Variants of a minibinder against a Streptomyces helix-turn-helix transcriptional regulator

Target sequence: MLDPSADDWLQERRHAIGDRIRTERIHRNLTQERLHLAAGISRWSLQELEAGRSNPTLDTLLRIARALDTPLADLVR

Starting binder, 68 residues: DELEKMNLEELQRAYLAFITSYAEYFERYGESMSPEEFRRLKEGFDRRQENFNRLIAEAAARVRAAAQ

Predicted structure:
């Protein structure tokens, strides 16, 4: 039987992406300030993404992946 | 649309496959595409992701309603 909290499933996916971004950022000793500048996105957008509160566009995800030097697939799995 | 006929479990699997395939495709071929091709694929990805999010939320609501 499928989990009746499947809206939570989408939220879990967004949180997983955000957690991966945060983990990779910390691994590279980057602050949110340095990452948002390197990626060319607003600090607020990065904060929302790391918190799992937004659905990023592909363009935003690609900018972050390049700034982190991380394959995009590893961020969105 | 065939996605509209899928149950929640099928939609979840299709979404993960979509995300993984597009991400790998863009990582492998994104810089070799023409600017127009790249824009179209980015827009297509964003639209499909939004559609999956909507369909999954709707299917989940139906499951919750049926369980009450």
């Amino acid at each position: 039987m499928l989990d009746p909290s499947a809206d939570d499933w989408l939220q879990e996916r967004r949180h997983a992406i955000g957690d991966r971004i945060r983990t990779e950022r910390i691994h590279r000793n980057l602050t949110q300030e340095r990452l948002h500048l390197a990626a060319g996105i607003s600090r607020w957008s990065l904060q929302e993404l790391e918190a799992g509160r937004s659905n990023p566009t592909l363009d935003t995800l690609l900018r972050i992946a390049r700034a982190l030097d991380t394959p995009l697939a590893d961020l969105v799995r | 649309d065939e996605l509209e006929k899928m149950n929640l479990e099928e939609l979840q699997r299709a979404y993960l496959a979509f995300i993984t395939s597009y991400a790998e495709y863009f990582e492998r071929y994104g810089e070799s595409m023409s600017p127009e091709e790249f824009r179209r694929l980015k827009e297509g990805f964003d639209r499909r992701q939004e559609n999956f999010n909507r369909l999954i939320a709707e299917a989940a609501a139906r499951v919750r309603a049926a369980a009450q």

The binder began with two helices laid across a largely hydrophobic site on the regulator. Helix 1 covered target Trp9, Leu72, Ala73 and Val76, while helix 2 ran from target Leu58, Asp59 and Leu62 to Trp9 and Leu10. All structures and binding outcomes here are computed predictions, with no experimental measurements behind them. Each variant was made from the best design so far, the incumbent, and compared with it.

Tyr22Val replaced a helix 1 tyrosine that had no stable contact with the target. The predicted affinity class improved greatly, and the variant became the incumbent. Val22 only grazed target Leu58, but binder Gln49 gained a hydrogen bond to the backbone of target Pro56. Removing the bulky ring may have let both helices settle better against the site.

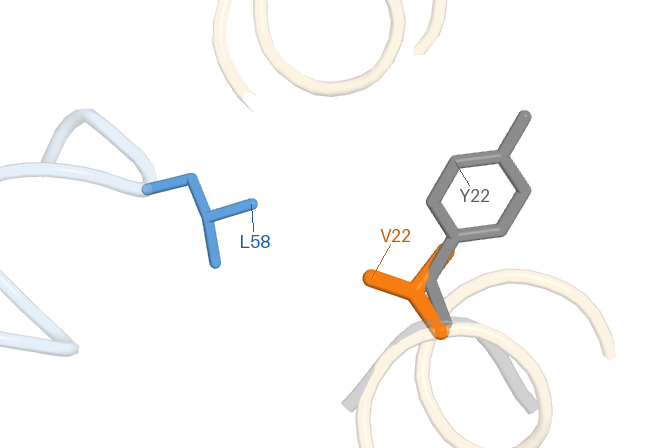
Tyr22Val beside target Leu58, with the old side chain in gray, the new one in orange and the target in blue. In every panel, a dashed line is a polar contact in that particular model; the text follows the consensus of the predictions, so the two can differ.

Ala23Gly removed a helix 1 methyl group that rested against target Leu72 and Ala73. With this edit in the incumbent, modelled binding declined sharply, and it was dropped. Gly23 hardly reached either residue. The methyl probably filled a small hydrophobic space, and glycine may also have loosened the helix.

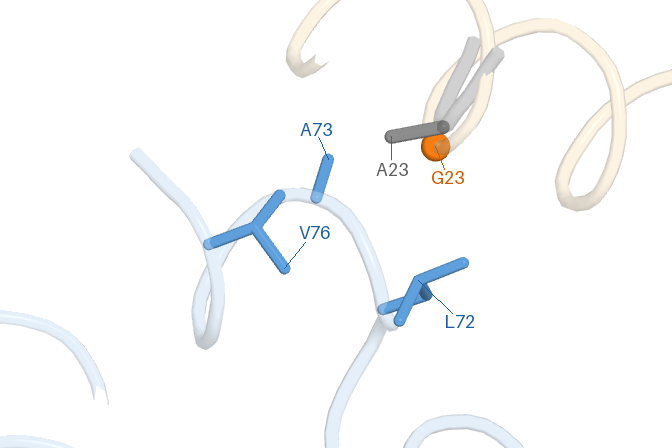
Ala23Gly with target Leu72, Ala73 and Val76.

Phe26Ala/Glu27Asp shortened neighbouring side chains on helix 1, where Phe26 lay against target Leu62 and Glu27 brushed target Pro71, Leu72 and Ala73. Binding was expected to be much stronger than the incumbent's, and both edits were carried forward. Ala26 kept little contact with Leu62, whereas Asp27 sat against Pro71 and Leu72 and hydrogen-bonded to the backbone of Leu72 and Ala73. The shorter acid plausibly placed its carboxylate well for those backbone amides, though neither edit was tested alone.

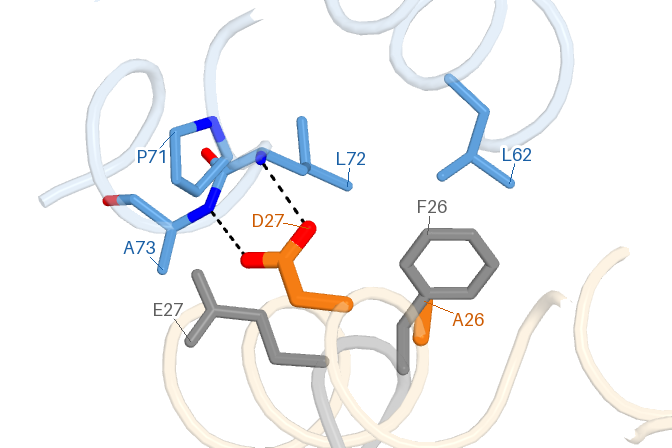
Phe26Ala/Glu27Asp with target Leu62, Pro71, Leu72 and Ala73.

Arg54Gly/Ile56Tyr changed helix 2, where Arg54 had no lasting target contact and Ile56 leaned on target Trp9 and Leu10. The computed affinity class was compromised, so the incumbent stayed. Tyr56 kept those partners and added target Ala6, but binder Asn53 left Leu10 and binder Gln49 lost its hydrogen bond to target Pro56. The larger ring may have displaced the helix, or the glycine may have destabilized it.

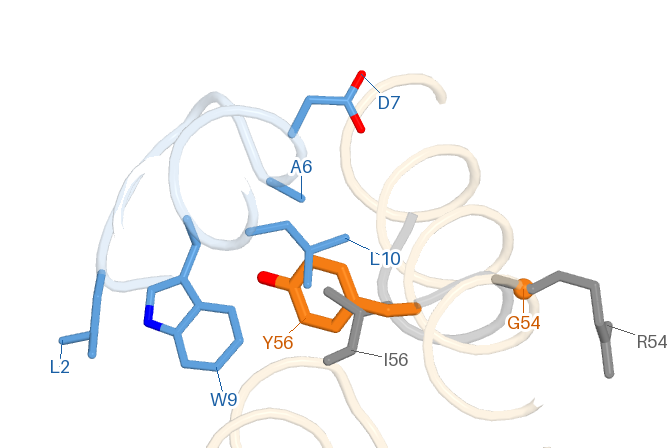
Arg54Gly/Ile56Tyr with target Leu2, Ala6, Asp7, Trp9 and Leu10.

Arg13Glu/Ala26Val reversed the charge of binder Arg13, which had no regular target partner, and enlarged Ala26, which skimmed target Leu62. When these helix 1 edits were introduced, predicted binding held steady, and they were not kept. Val26 met target Leu72, while Glu13 remained free of the target. Position 26 apparently had room for a small branched side chain, with no evident benefit.

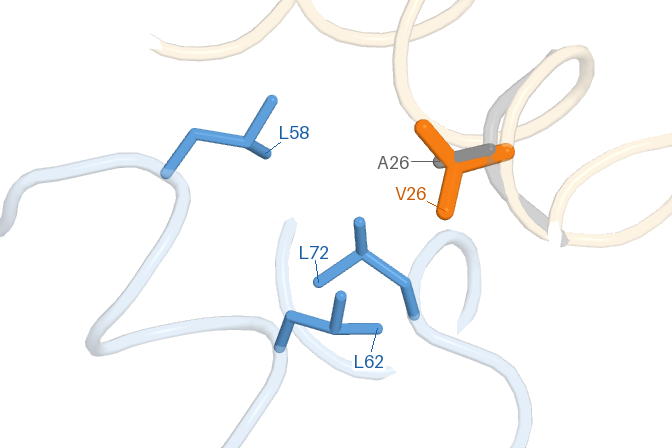
Ala26Val with target Leu58, Leu62 and Leu72.

Gln12Phe/Ala23Leu put larger hydrophobic residues on helix 1, where Gln12 touched target Trp9 and Ala23 touched target Leu72 and Ala73. Expected binding was far weaker than the incumbent's, and the pair was set aside. The variant could not be placed reliably on the target, so its contacts were unknown. Crowding at position 23 was a plausible cause, but Phe12 could also have contributed.

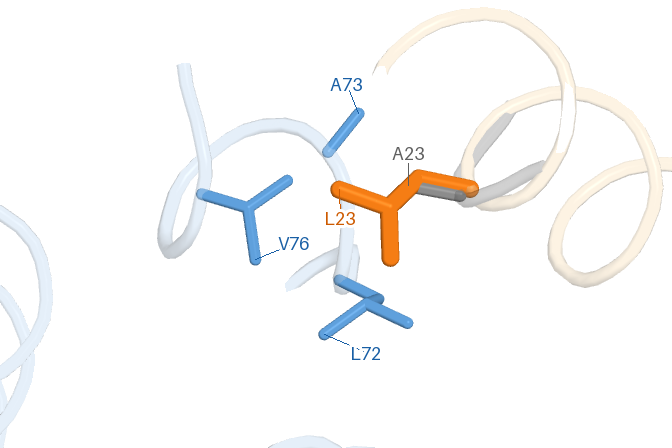
Ala23Leu laid onto the incumbent's pose, with target Leu72, Ala73 and Val76.

Ala23Gly/Arg54Tyr took the methyl away from target Leu72 and Ala73 and replaced the unengaged Arg54 on helix 2. The predicted affinity class fell, leaving the incumbent in place. Gly23 again made only faint contact, and Tyr54 found no partner. Given the earlier result for Ala23Gly alone, glycine was the likelier cause.

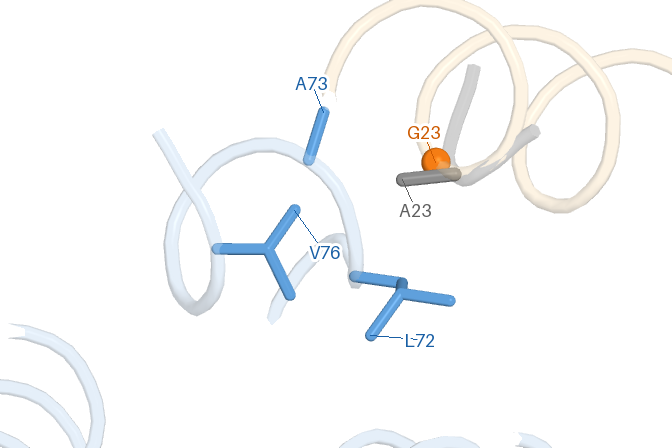
Ala23Gly beside target Leu72, Ala73 and Val76.

Glu58Arg reversed a helix 2 charge that had no sustained contact with the target. With it in the incumbent, modelled binding stayed about the same, and the edit was not adopted. Binder Arg58 did not engage the target either, suggesting that charge mattered little there.

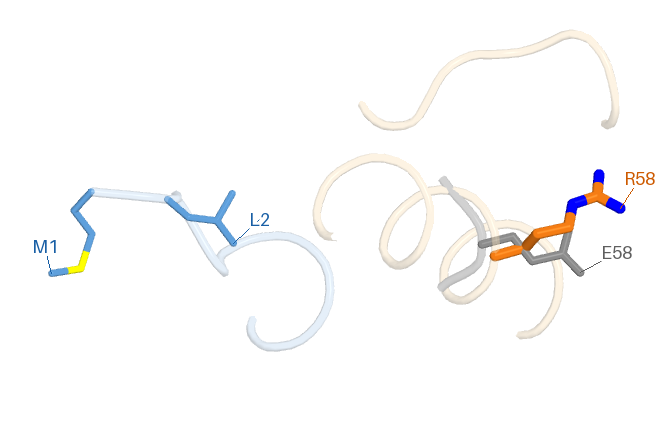
Binder edit Glu58Arg with target Met1 and Leu2.

Ile19Leu/Arg54Leu altered a helix 1 residue that lay on target Val76, along with the noncontacting Arg54. Binding was expected to be on par with that of the incumbent, which was retained. Leu19 touched Val76 more lightly, and Leu54 made no stable contact. The interface seemed to tolerate this change in hydrophobic shape.

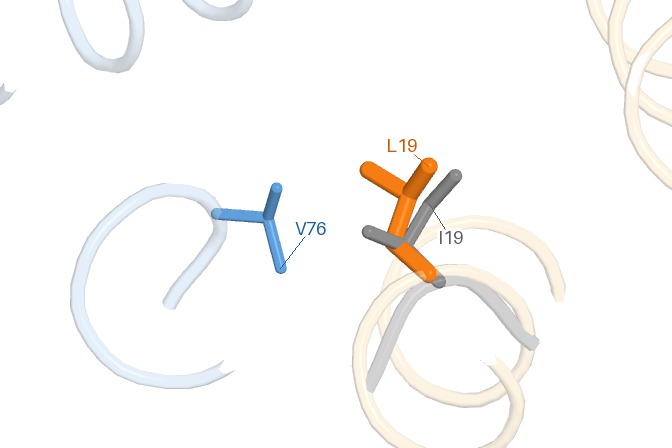
Ile19Leu with target Val76.

Leu16Phe/Ala26Leu/Phe38Pro/Arg54Lys spanned both helices. Leu16 had rested on target Trp9 and Arg13, Ala26 lightly and Phe38 more fully on target Leu62, and Arg54 on no target residue. The computed affinity class was severely compromised, and the variant was dropped. No dependable model of the complex emerged. Proline, which lacks a backbone hydrogen-bond donor, may have disrupted helix 2, but added bulk at positions 16 and 26 could not be excluded.

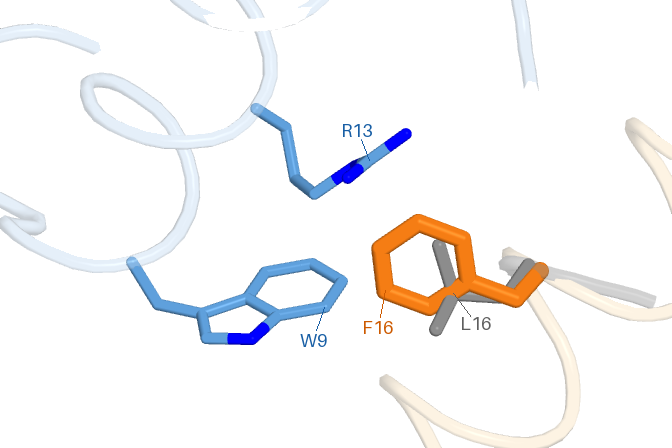
Leu16Phe laid onto the incumbent's pose, with target Trp9 and Arg13.

Leu16Asp/Lys42Met/Phe45Leu/Gln49Val changed the leucine on target Trp9 and Arg13 together with a stretch of helix 2. There, Lys42 and Phe45 pressed on target Leu58, Lys42 formed a salt bridge with target Asp59, and Gln49 bonded to the target Pro56 backbone. When the edits were introduced, predicted binding declined steeply, and none was kept. Asp16 retained Trp9 and formed a salt bridge with Arg13, but Met42, Leu45 and Val49 merely brushed Leu58, and the bonds to Asp59 and Pro56 disappeared. Binder Leu41 also left Leu58, although binder Asp46 and Tyr15 gained contact with target Leu58 and Arg13, respectively. The losses along helix 2 probably outweighed these gains.

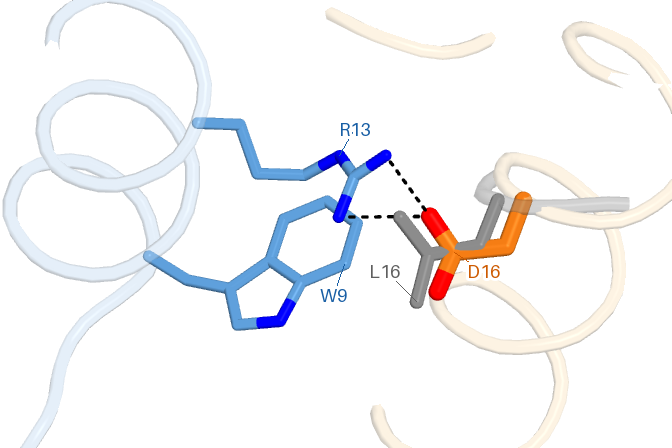
Leu16Asp with target Trp9 and Arg13.

Val22Met/Phe38Tyr lengthened Val22, by now seated against target Leu58, and added a hydroxyl to Phe38, which lay on target Leu62. Expected binding was weaker than the incumbent's, so the pair was discarded. Tyr38 kept Leu62 and hydrogen-bonded to target Asp59, and binder Ala26 settled onto Leu62, but Met22 lost hold of the target. Like the original tyrosine, methionine may have been too large for position 22, though its effect was not isolated.

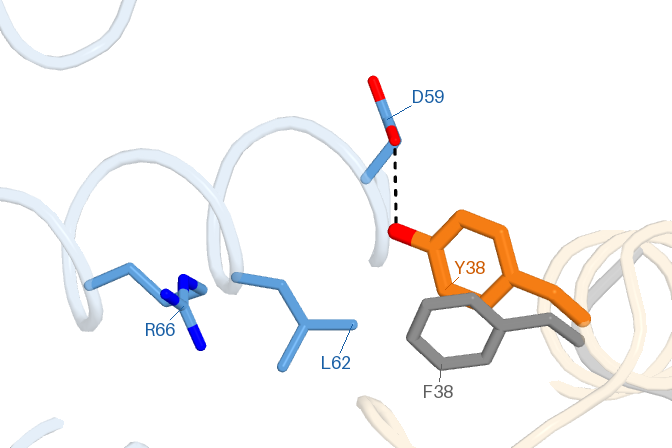
Phe38Tyr with target Asp59, Leu62 and Arg66.

Phe45Ser exchanged a helix 2 ring on target Leu58 for a small polar group. The predicted affinity class was compromised, and the incumbent stood. Ser45 still contacted Leu58, but binder Gln49 lost its bond to the target Pro56 backbone. The ring likely buried Leu58 better and helped hold the neighbouring turn in position.

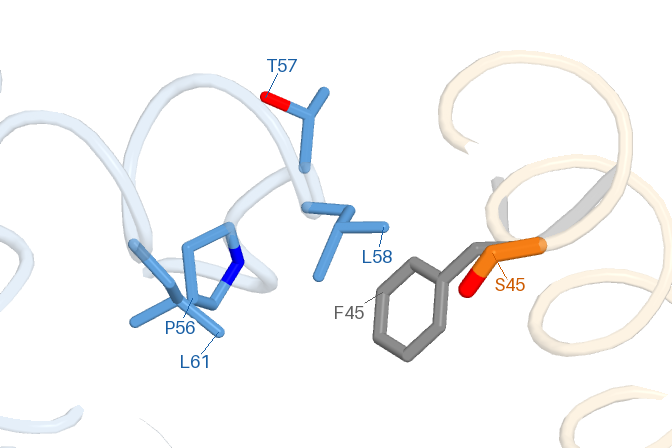
Phe45Ser with target Pro56, Thr57, Leu58 and Leu61.

Leu16Glu/Asn51Arg replaced the helix 1 leucine on target Trp9 and Arg13 and a helix 2 asparagine with no settled target contact. With both in the incumbent, modelled binding held steady, and neither was carried forward. Glu16 kept both partners and added a salt bridge to Arg13, which binder Tyr15 now touched too; Arg51 stayed unengaged. The cost of partly burying a charge may have offset the new pairing.

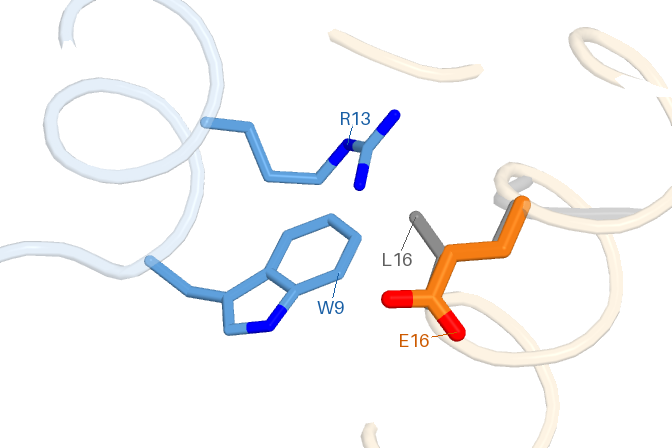
Leu16Glu with target Trp9 and Arg13.

Thr20Asp/Glu24Asp/Phe38Leu/Gln49Arg edited both helices. Thr20 had no consistent target partner, Glu24 grazed target Ala73, Phe38 lay on target Leu62, and Gln49 bonded to the target Pro56 backbone. Binding was expected to be stronger, and this variant became the incumbent. Asp20 formed a salt bridge with target Arg77, which Asp24 brushed, while Arg49 kept the Pro56 bond and reached target Asn55. Leu38 only skimmed Leu62, and binder Leu16 lost target Arg13. The added loop contacts plausibly outweighed those losses, but no single edit could be credited.

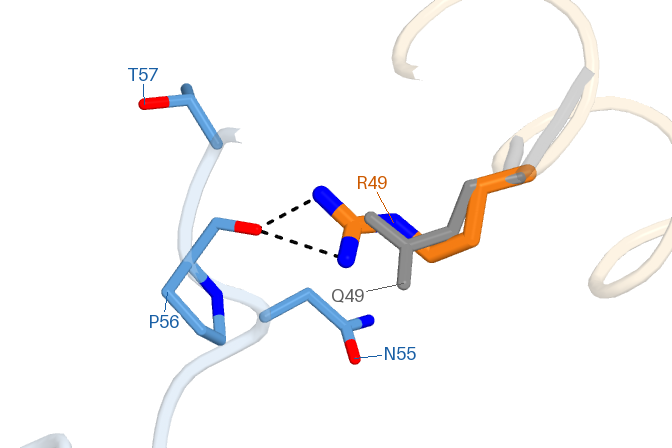
Gln49Arg with target Asn55, Pro56 and Thr57.

Ala23Ile/Asn53Ser enlarged the helix 1 alanine on target Leu72 and Ala73 and shortened the helix 2 asparagine on target Leu10. The computed affinity class dropped, and the incumbent was retained. Ile23 kept its partners and reached target Val76, but binder Ile19 lost that residue, and Ser53 scarcely met Leu10. Isoleucine may have crowded out its neighbour, with the thinner Leu10 contact possibly adding to the cost.

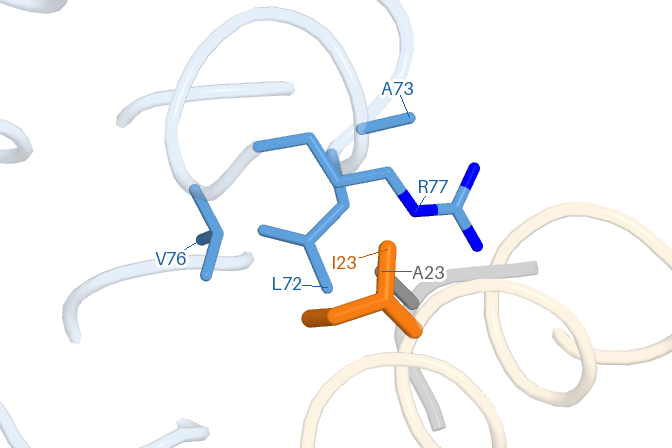
Ala23Ile with target Leu72, Ala73, Val76 and Arg77.

The best design overall carried Thr20Asp/Tyr22Val/Glu24Asp/Phe26Ala/Glu27Asp/Phe38Leu/Gln49Arg. It was predicted to bind far better than the start, and its interface was modelled with confidence.

Final binder: DELEKMNLEELQRAYLAFIDSVADYADRYGESMSPEELRRLKEGFDRRRENFNRLIAEAAARVRAAAQ

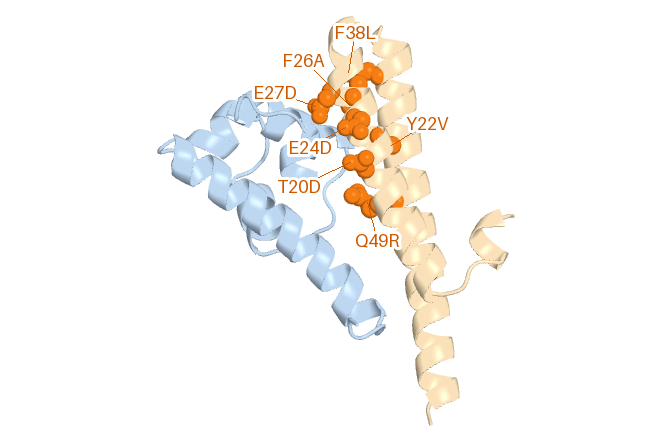
The final complex, with the target in pale blue, the binder in pale orange and side chains that differ from the start as orange spheres.

On binder helix 1, the predictions favored compact side chains: valine at 22, alanine at 23 against target Leu72 and Ala73, and alanine or valine at 26. The favored combinations included aspartate at 27 for the backbone of target Leu72 and Ala73, and aspartate at 20 for target Arg77. Isoleucine or leucine at 19 suited target Val76. Binder Gln12, Tyr15 and Leu16 covered target Trp9, with glutamate tolerated at 16.

On binder helix 2, they favored an aromatic Phe45 on target Leu58, a positive Lys42 opposite target Asp59, and hydrogen bonds from Asp46 and Arg49 to the target backbone, with Asn53 and Ile56 resting on target Leu10. Binder positions 13, 51, 54 and 58 offered no lasting contacts. The predictions argued directly against tyrosine at 22, glycine at 23 and serine at 45. Less certainly, because the edits came in groups, they argued against bulk at 23 or 56, proline within helix 2, and replacing the polar side chains at 42 and 49 with hydrophobic ones.